# Substitutions in a nanobody against ribosomal protein bL21

The starting design is a 124-residue nanobody (VHH), modelled against the β-strands and adjoining loops of large ribosomal subunit protein bL21 from a Patescibacteria bacterium.

Target sequence: MKAVIKTGGKQYLVGENDVLVVDKLPEAEAAKVTFNEVLLTADDEGKTVTLGTPTVAEAKVEAEVVQQFKDDKLRVFKMRRRKRYRKSMGHRQDLTKIKIVSITA

Starting design: QVQLVESGGGSVQAGGSLRLSCAASGSIENFLAMAWFRQAPGKGREGVAVILLYPSYRDAVKGRFTISQDNAKNTLYLQMNSLKPEDTAMYYCAAVTLRKAGGDIDAEETYQYWGQGTQVTVSS

Computed backbone of the complex, before any changes:
Amino acid sequence: MKAVIKTGGKQYLVGENDVLVVDKLPEAEAAKVTFNEVLLTADDEGKTVTLGTPTVAEAKVEAEVVQQFKDDKLRVFKMRRRKRYRKSMGHRQDLTKIKIVSITA
Amino acid sequence: QVQLVESGGGSVQAGGSLRLSCAASGSIENFLAMAWFRQAPGKGREGVAVILLYPSYRDAVKGRFTISQDNAKNTLYLQMNSLKPEDTAMYYCAAVTLRKAGGDIDAEETYQYWGQGTQVTVSS
């Protein structure tokens, strides 16, 4: 099962057992996180898709925090972050690696 | 085998309009998301507009650009109004399917299929 979640003002495609990096979450390593802002769900082939209005009711994505870290490499978020990049001169972004445990729809 | 082919680029004076098209060889309904990216000379490629459930835009183009799609024609569009010299760039169409491993829908690394690009040049 696949889903699109919204967290930290960003949208992520996720599937069960996926490991991905998101903007920093407050939870500690090994803690569990539940995402309730699910914008769509789909089977793995995309044949059955449920669209949110704006979210899919009662859909949840559960994840585990794998790592809390800072990115030394500057990857400016180019669709939006030009203003902040010019202003802040910041080079390091707090990031969270998560593993998707389950998607319930 | 999915192929994306952009068209509609060209030269225009500041304040003008262009409409970009991206023709897909397969049904665009099979994509989770489609997007327009752009790359100015000497700069990295940046997202301009993404369509998933609803359109989203980078702040610099909100209110001026409109992304849309026509499933019957398998075509993605970018209507660009009130063009500025800073909009000068090579514009790329991109797409991603549900088979892609998870990622940020706004990041170029998430997109699997890319066109060759169409040049937009806006003169003062």
């Amino acid at each position: 099962m696949k889903a699109v979640i919204k967290t930290g003002g960003k949208q992520y495609l996720v599937g069960e057992n996926d490991v991905l990096v998101v903007d920093k979450l407050p939870e500690a390593e090994a803690a569990k996180v539940t995402f309730n802002e699910v914008l769509l769900t789909a089977d793995d082939e995309g044949k059955t898709v449920t669209l949110g209005t704006p979210t899919v009711a009662e859909a949840k994505v559960e994840a585990e925090v794998v790592q809390q870290f800072k990115d030394d490499k500057l990857r400016v978020f180019k669709m939006r972050r030009r203003k902040r990049y010019r202003k802040s001169m910041g080079h390091r972004q707090d990031l969270t690696k998560i593993k998707i445990v389950s998607i319930t729809a | 085998q999915v192929q994306l082919v952009e068209s509609g680029g060209g030269s225009v004076q500041a304040g003008g309009s262009l409409r970009l098209s991206c023709a897909a060889s397969g049904s665009i309904e099979n994509f989770l998301a489609m997007a327009w990216f752009r790359q100015a000379p000497g700069k990295g490629r940046e997202g301009v507009a993404v369509i998933l459930l609803y359109p989203s835009y980078r702040d610099a183009v909100k209110g001026r650009f409109t992304i849309s799609q026509d499933n019957a024609k398998n075509t993605l569009y970018l209507q660009m109004n009130s063009l500025k010299p800073e909009d000068t760039a090579m514009y790329y169409c991109a797409a991603v399917t549900l088979r892609k491993a998870g990622g940020d829908i706004d990041a170029e690394e998430t997109y699997q299929y890319w066109g060759q690009g169409t040049q937009v040049t806006v003169s003062s």

All structures here are predicted, and every binding outcome is scored from them rather than measured. Numbering runs sequentially along each chain and follows no antibody scheme.

The binder's Leu32 (CDR1) and Leu52 (CDR2) meet a hydrophobic patch formed by target Val4, Leu13 and Leu40, while binder Leu53 lies against target Leu51 and Gly52. CDR3 supplies the rest. Its Leu98 rests on target Lys2, Ala42 and Gly46, its Asp104 on Tyr12, and its Ile105 on Gln11, Tyr12 and Leu13. The loop also makes backbone hydrogen bonds: Leu98 and Lys100 to target Lys2, Gly102 to target Asp18, and Gly103 and Ile105 to the target backbone at Leu13 and Gln11, respectively.

Each variant is made from, and compared with, the parent sequence, meaning the best design so far.

## Leucine 52 to arginine, leucine 98 to tryptophan

The predicted effect of this pair is strongly negative. In the parent sequence, Leu52 covers target Val4 and Leu40, and Leu98 fits against target Ala42. The variant has no reliable pose. A charge on the hydrophobic patch and an oversized ring near Ala42 are both plausible causes, and this variant cannot separate them.

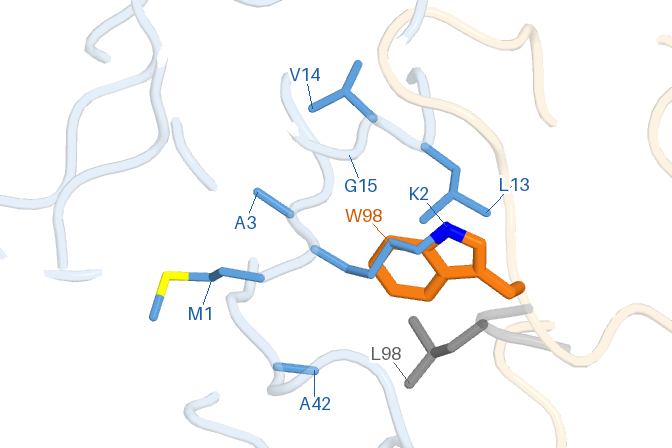
Leucine 98 to tryptophan, laid onto the parent's pose, with the old side chain gray, the new one orange, and target residues including Lys2, Leu13 and Ala42 blue. The close-ups each come from a single predicted structure, whose polar contacts are dashed; the discussion ignores those that don't recur across predictions.

## Leucine 32 to arginine, aspartate 104 to glutamate

Predicted binding is much weaker with these substitutions. Binder Leu32 normally touches target Val4, Leu13 and Leu40, and Asp104 lies on target Tyr12, but the variant cannot be placed with confidence. Burying arginine among aliphatic side chains seems costlier than lengthening an acid by one carbon, although either could contribute.

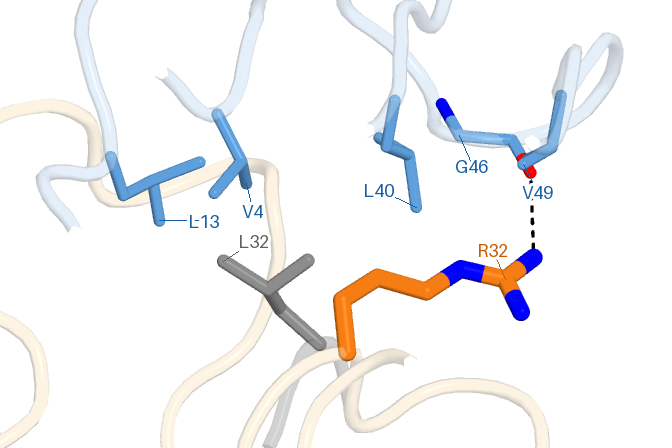
Leucine 32 to arginine beside target Val4, Leu13 and Leu40.

## Aspartate 59 to tryptophan, alanine 101 to lysine

This pair is predicted to be tolerated, scoring about level with the parent sequence, and is not carried forward. Binder position 59 in CDR2 makes no consistent contact as either residue. Position 101 only grazes target Leu13 and Asp18, before and after. Their peripheral locations probably leave room for larger side chains.

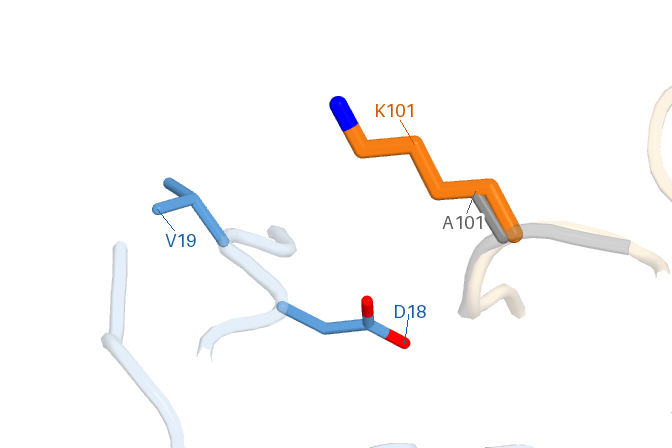
Alanine 101 to lysine near target Asp18 and Val19.

## Aspartate 104 to glutamine, isoleucine 105 to glutamate

The variant is inferior by the score. The original residues run along the target strand from Gln11 to Leu13, with Ile105 pairing backbone to backbone, and no dependable arrangement emerges for their replacements. Glutamate is charged and less suited to strands than isoleucine, which may unsettle the pairing, though the glutamine's share is unknown.

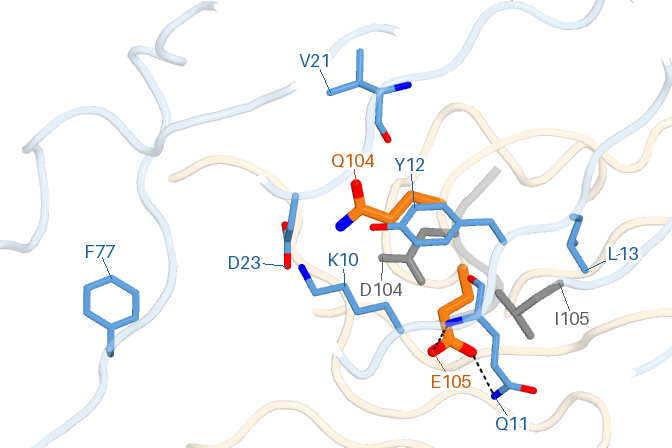
Isoleucine 105 to glutamate and aspartate 104 to glutamine along target Lys10, Gln11, Tyr12 and Leu13.

## Tyrosine 54 to glutamine, leucine 98 to glycine

Together these are predicted to be damaging. Binder Tyr54 in CDR2 merely brushes target Gly52, whereas Leu98 fills space beside target Lys2, Ala42 and Gly46. The variant's pose is uncertain. Glycine removes that side chain and loosens CDR3, making it the likelier, but unproven, cause.

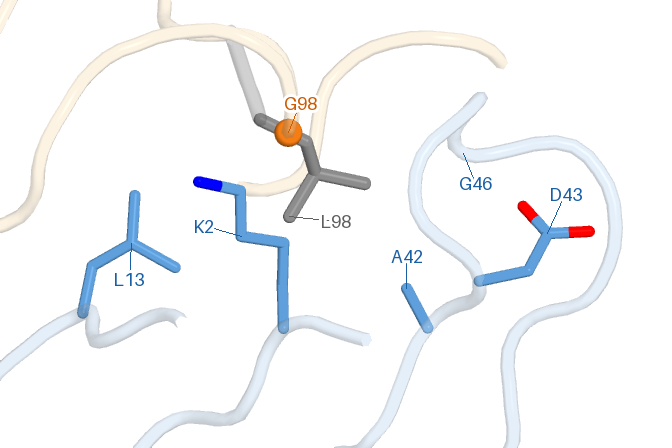
Leucine 98 to glycine near target Lys2, Ala42 and Gly46.

## Leucine 32 to methionine, alanine 101 to serine

Predicted binding weakens with this pair. The parent sequence seats Leu32 on target Val4, Leu13 and Leu40, with Ala101 at the fringe, while the variant finds no clear seat. Methionine is also hydrophobic, so leucine's branched shape may matter, but an effect of the serine cannot be excluded.

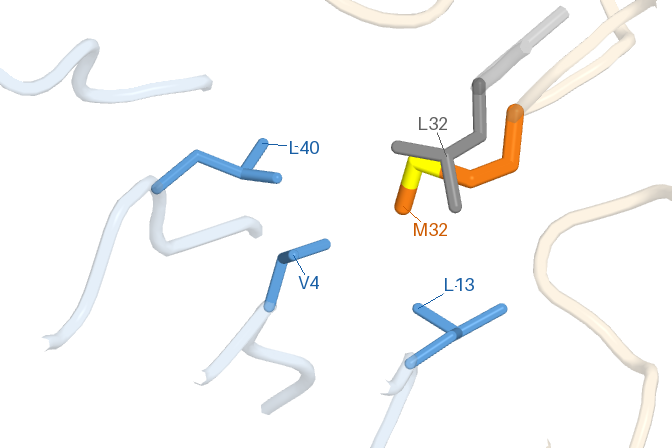
Leucine 32 to methionine with target Val4, Leu13 and Leu40.

## Leucine 52 to phenylalanine

This substitution is predicted to be advantageous, and the variant becomes the parent sequence. Phe52 keeps leucine's contacts with target Val4 and Leu40 and also reaches Gln11. Elsewhere, binder Leu98 loses target Gly46, and binder Ile105 loses target Tyr12 and Leu13. The broad aromatic ring presumably covers the patch well enough to outweigh those losses.

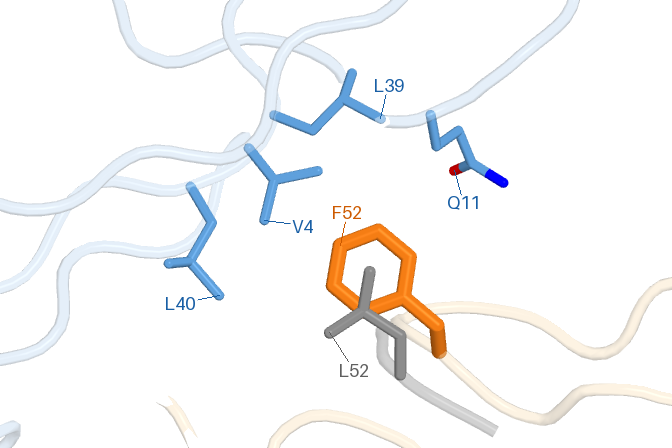
Leucine 52 to phenylalanine among target Val4, Gln11, Leu39 and Leu40.

## Leucine 98 to glutamine

Glutamine here has a large negative predicted effect. Leu98 rests against target Ala42 in the parent sequence, and the variant yields no trustworthy complex. Since glutamine is similar in size but polar, this single change suggests that the site needs a nonpolar side chain.

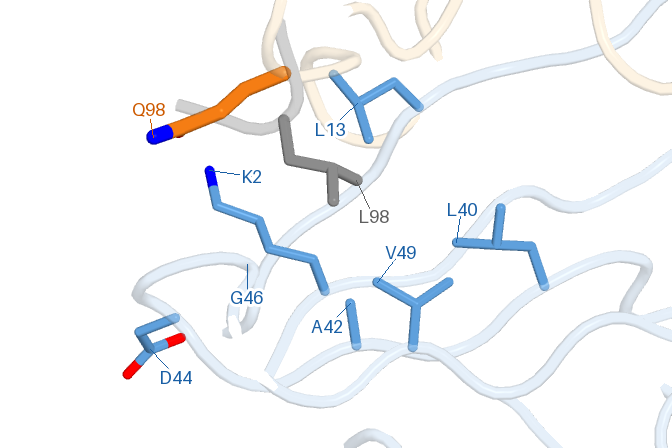
Leucine 98 to glutamine, laid onto the parent's pose, near target Lys2, Leu40 and Ala42.

## Phenylalanine 52 to methionine

By the score, methionine is inferior. Phe52 spans target Val4, Gln11 and Leu40, whereas Met52 retains only Val4. Hydrophobicity alone appears insufficient, as a narrow, flexible chain covers less of this surface than a ring.

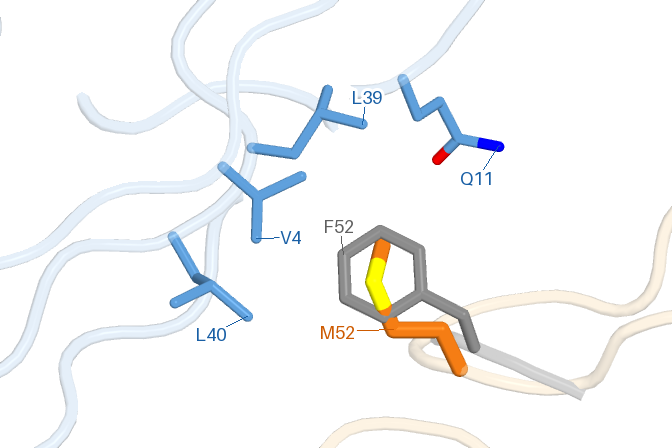
Phenylalanine 52 to methionine with target Val4, Gln11, Leu39 and Leu40.

## Aspartate 104 to asparagine, isoleucine 105 to leucine

Predicted binding is stronger, so both substitutions enter the parent sequence. Asn104 lies on target Tyr12 as aspartate does. Leu105 keeps the packing and backbone pairing with target Gln11 but lacks isoleucine's contact with Val4. These contacts do not explain the gain, which could come from removing a charge, reshaping the hydrophobic side chain, or both.

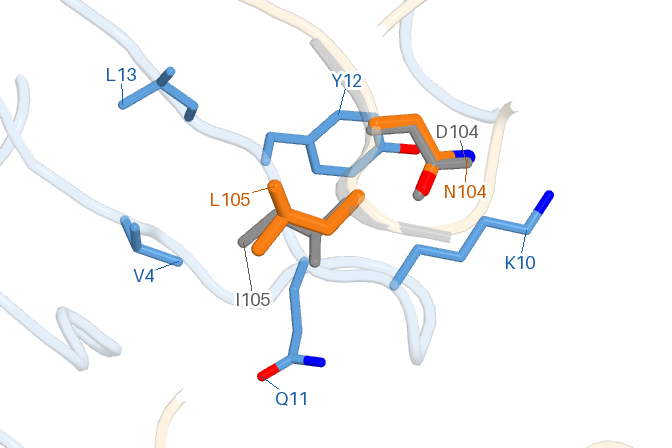
Isoleucine 105 to leucine and aspartate 104 to asparagine beside target Val4, Gln11 and Tyr12.

## Phenylalanine 52 to asparagine

Asparagine is predicted to be severely damaging. In the current parent sequence, Phe52 sits on target Val4, Leu39 and Leu40, and with Asn52 the binder has no well-defined placement. A small polar amide probably cannot cover these side chains, which offer it no hydrogen bonds in exchange for lost water.

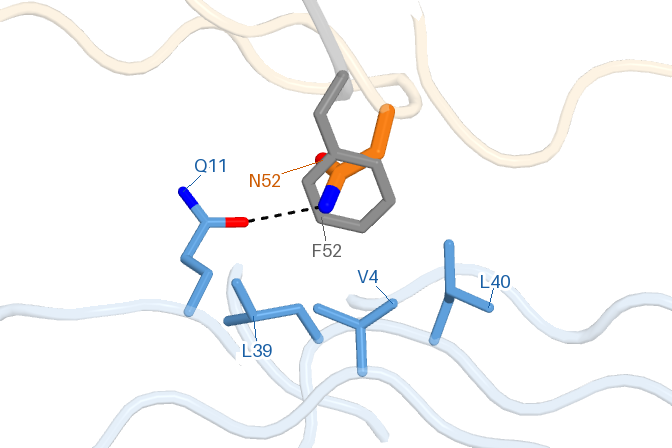
Phenylalanine 52 to asparagine near target Val4, Leu39 and Leu40.

## Glycine 102 to serine

The predicted effect of serine is negative. Gly102 bonds to target Asp18 through its backbone. Ser102 also hydrogen bonds to Asp18 and presses against it and Leu20, while binder Lys100 gains a contact with target Leu13. The added contacts do not account for the decline; perhaps the loop prefers a backbone shape that glycine adopts more easily.

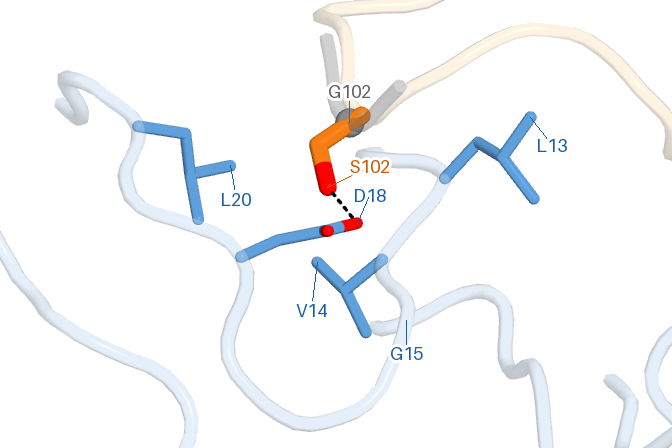
Glycine 102 to serine beside target Leu13, Asp18 and Leu20.

## Glycine 102 to histidine

With histidine, predicted binding is weaker. His102 touches target Asp18 and hydrogen bonds to it, replacing glycine's backbone bond. The backbone bond to target Lys2 from binder Lys100 gives way to one from Arg99, and binder Leu32 loses target Val4. The added bulk seems to displace the loop, with consequences as far away as CDR1.

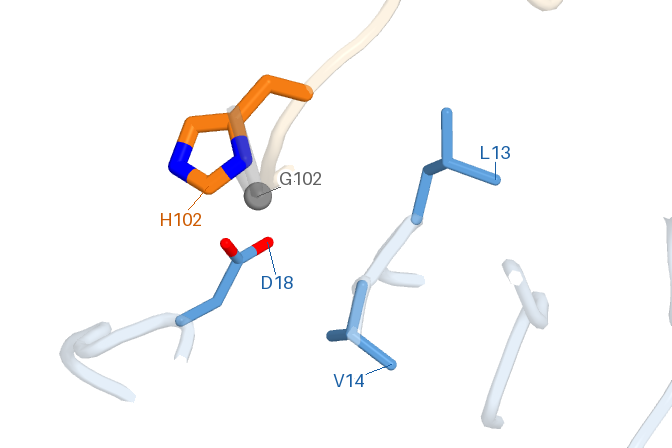
Glycine 102 to histidine near target Leu13, Val14 and Asp18.

## Lysine 100 to leucine, asparagine 104 to threonine

This variant is far inferior by the score. In the parent sequence, the Lys100 backbone bonds to target Lys2 and Asn104 rests on target Tyr12. The variant's model is too uncertain to show what replaces them. Either a new hydrophobic group or threonine's branching near the backbone could alter the shape of CDR3.

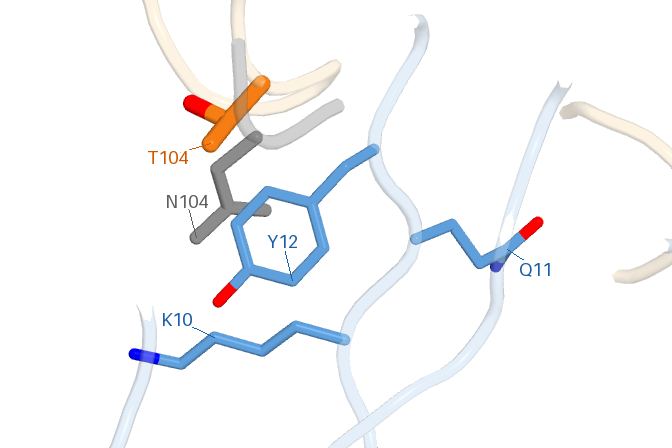
Asparagine 104 to threonine beside target Lys10, Gln11 and Tyr12.

## Serine 56 to threonine, leucine 98 to isoleucine

The predicted effect is positive, and both substitutions join the parent sequence. In CDR2, Ser56 has no stable contact, while Thr56 lightly touches target Gln11. Ile98 keeps target Ala42 and packs against Lys2, though without leucine's backbone bond to it. These β-branched residues may fit better or stiffen their loops, but neither can be credited alone.

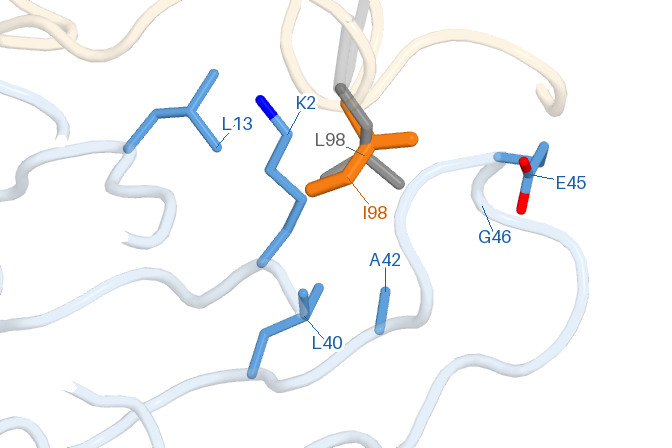
Leucine 98 to isoleucine among target Lys2, Leu13, Leu40 and Ala42.

## Lysine 100 to glycine, glycine 102 to serine

Predicted binding is essentially unchanged, and the parent sequence stays as it is. Gly100 preserves the backbone bond to target Lys2, so that bond does not require the lysine side chain. In place of glycine's backbone bond to target Asp18, Ser102 touches Asp18 and hydrogen bonds to both it and the Gly15 backbone. Binder Ile98 also gains a backbone bond to Lys2.

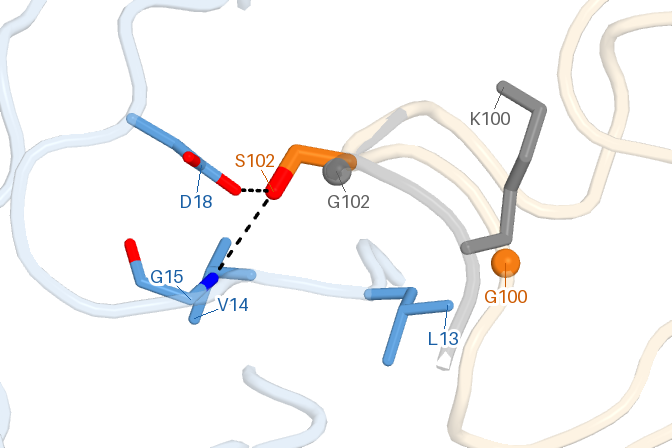
Glycine 102 to serine and lysine 100 to glycine near target Leu13, Gly15 and Asp18.

## Glycine 102 to serine, with lysine 100 retained

On its own, serine is predicted to be damaging in this parent sequence too. Where Gly102 bonds only to target Asp18, Ser102 bonds to Asp18 and the backbones of Leu13 and Gly15, and leans on Asp18 and Leu20. More hydrogen bonds evidently need not improve a design. Comparison with the preceding variant suggests that Gly100 offsets serine's cost, possibly by restoring flexibility.

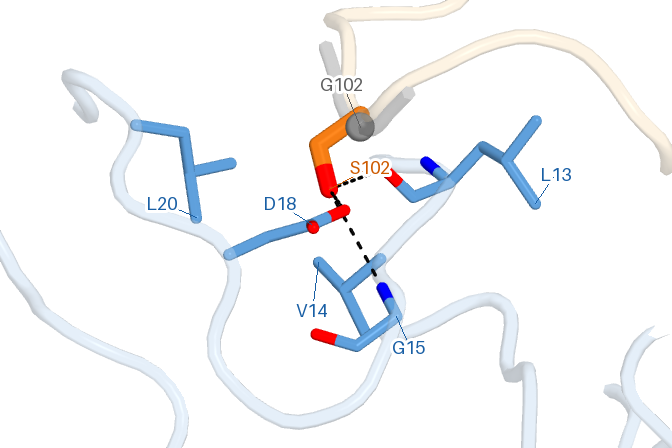
Glycine 102 to serine with target Leu13, Gly15, Asp18 and Leu20.

## Arginine 99 to serine, glycine 102 to serine

The two serines give weaker predicted binding. Binder Arg99 lies against the oppositely charged target Glu45, whereas Ser99 only skims target Lys2 and Asp44. Ser102 touches target Asp18 without glycine's hydrogen bond. Losing the charge pairing may hurt, but Ser102 is unfavorable alone, so arginine's contribution remains unclear.

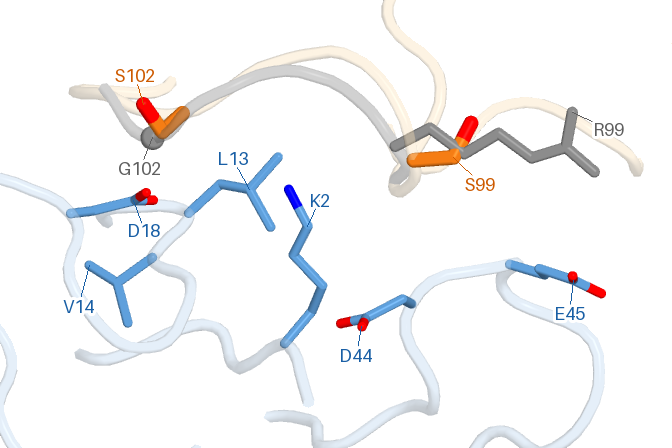
Glycine 102 to serine and arginine 99 to serine near target Lys2, Asp18, Asp44 and Glu45.

## Aspartate 106 to phenylalanine

The predicted effect of phenylalanine is sharply negative. Asp106 in CDR3 makes only marginal contact with target Lys10, yet the variant has no convincing pose. So slight a contact does not explain the loss. The acid may supply longer-range attraction to Lys10 or help shape the loop.

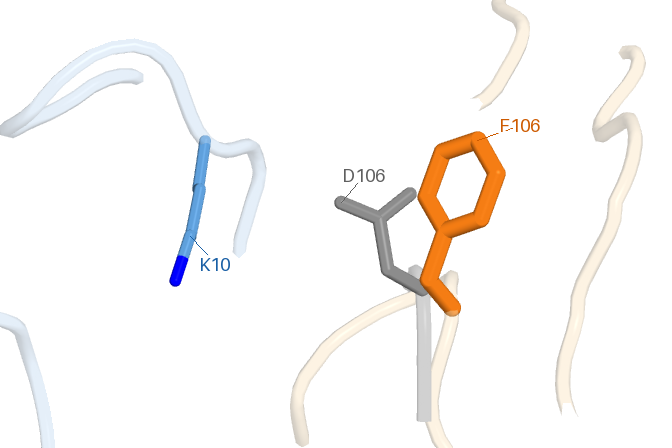
Aspartate 106 to phenylalanine beside target Lys10.

## The resulting design

The best design overall is: QVQLVESGGGSVQAGGSLRLSCAASGSIENFLAMAWFRQAPGKGREGVAVIFLYPTYRDAVKGRFTISQDNAKNTLYLQMNSLKPEDTAMYYCAAVTIRKAGGNLDAEETYQYWGQGTQVTVSS

It carries leucine 52 to phenylalanine, serine 56 to threonine, leucine 98 to isoleucine, aspartate 104 to asparagine and isoleucine 105 to leucine. It is far superior to the starting design by the score, and its interface is predicted with confidence.

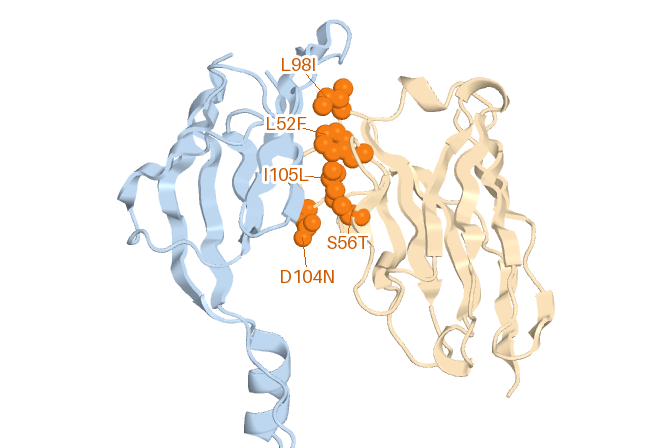
The whole final complex, with the target pale blue, the binder pale orange and the side chains that differ from the start as orange spheres.

## What this target wants from a binder

The predictions favor nonpolar coverage of target Val4, Leu13, Leu39 and Leu40. Binder Leu32 and Phe52 provide it, and Leu53 extends it to target Leu51. At binder position 52, phenylalanine outscores leucine and methionine, and asparagine falls far behind. Position 98 favors a branched aliphatic side chain against target Lys2 and Ala42.

Along CDR3, the models favor preserving backbone hydrogen bonds from positions 100, 102, 103 and 105 to target Lys2, Asp18, Leu13 and Gln11, respectively. Glycine is the preferred residue tried at 102. Binder Asn104 and Leu105 are favored as a pair beside target Tyr12 and Gln11, and the best design keeps Arg99 next to target Glu45.

The predictions argue against polar replacements at binder positions 52 and 98, added bulk at 102 alone, and phenylalanine in place of Asp106. Charges at 32, 52 or 105, and tryptophan or glycine at 98, also look unfavorable, though that evidence comes only from paired substitutions.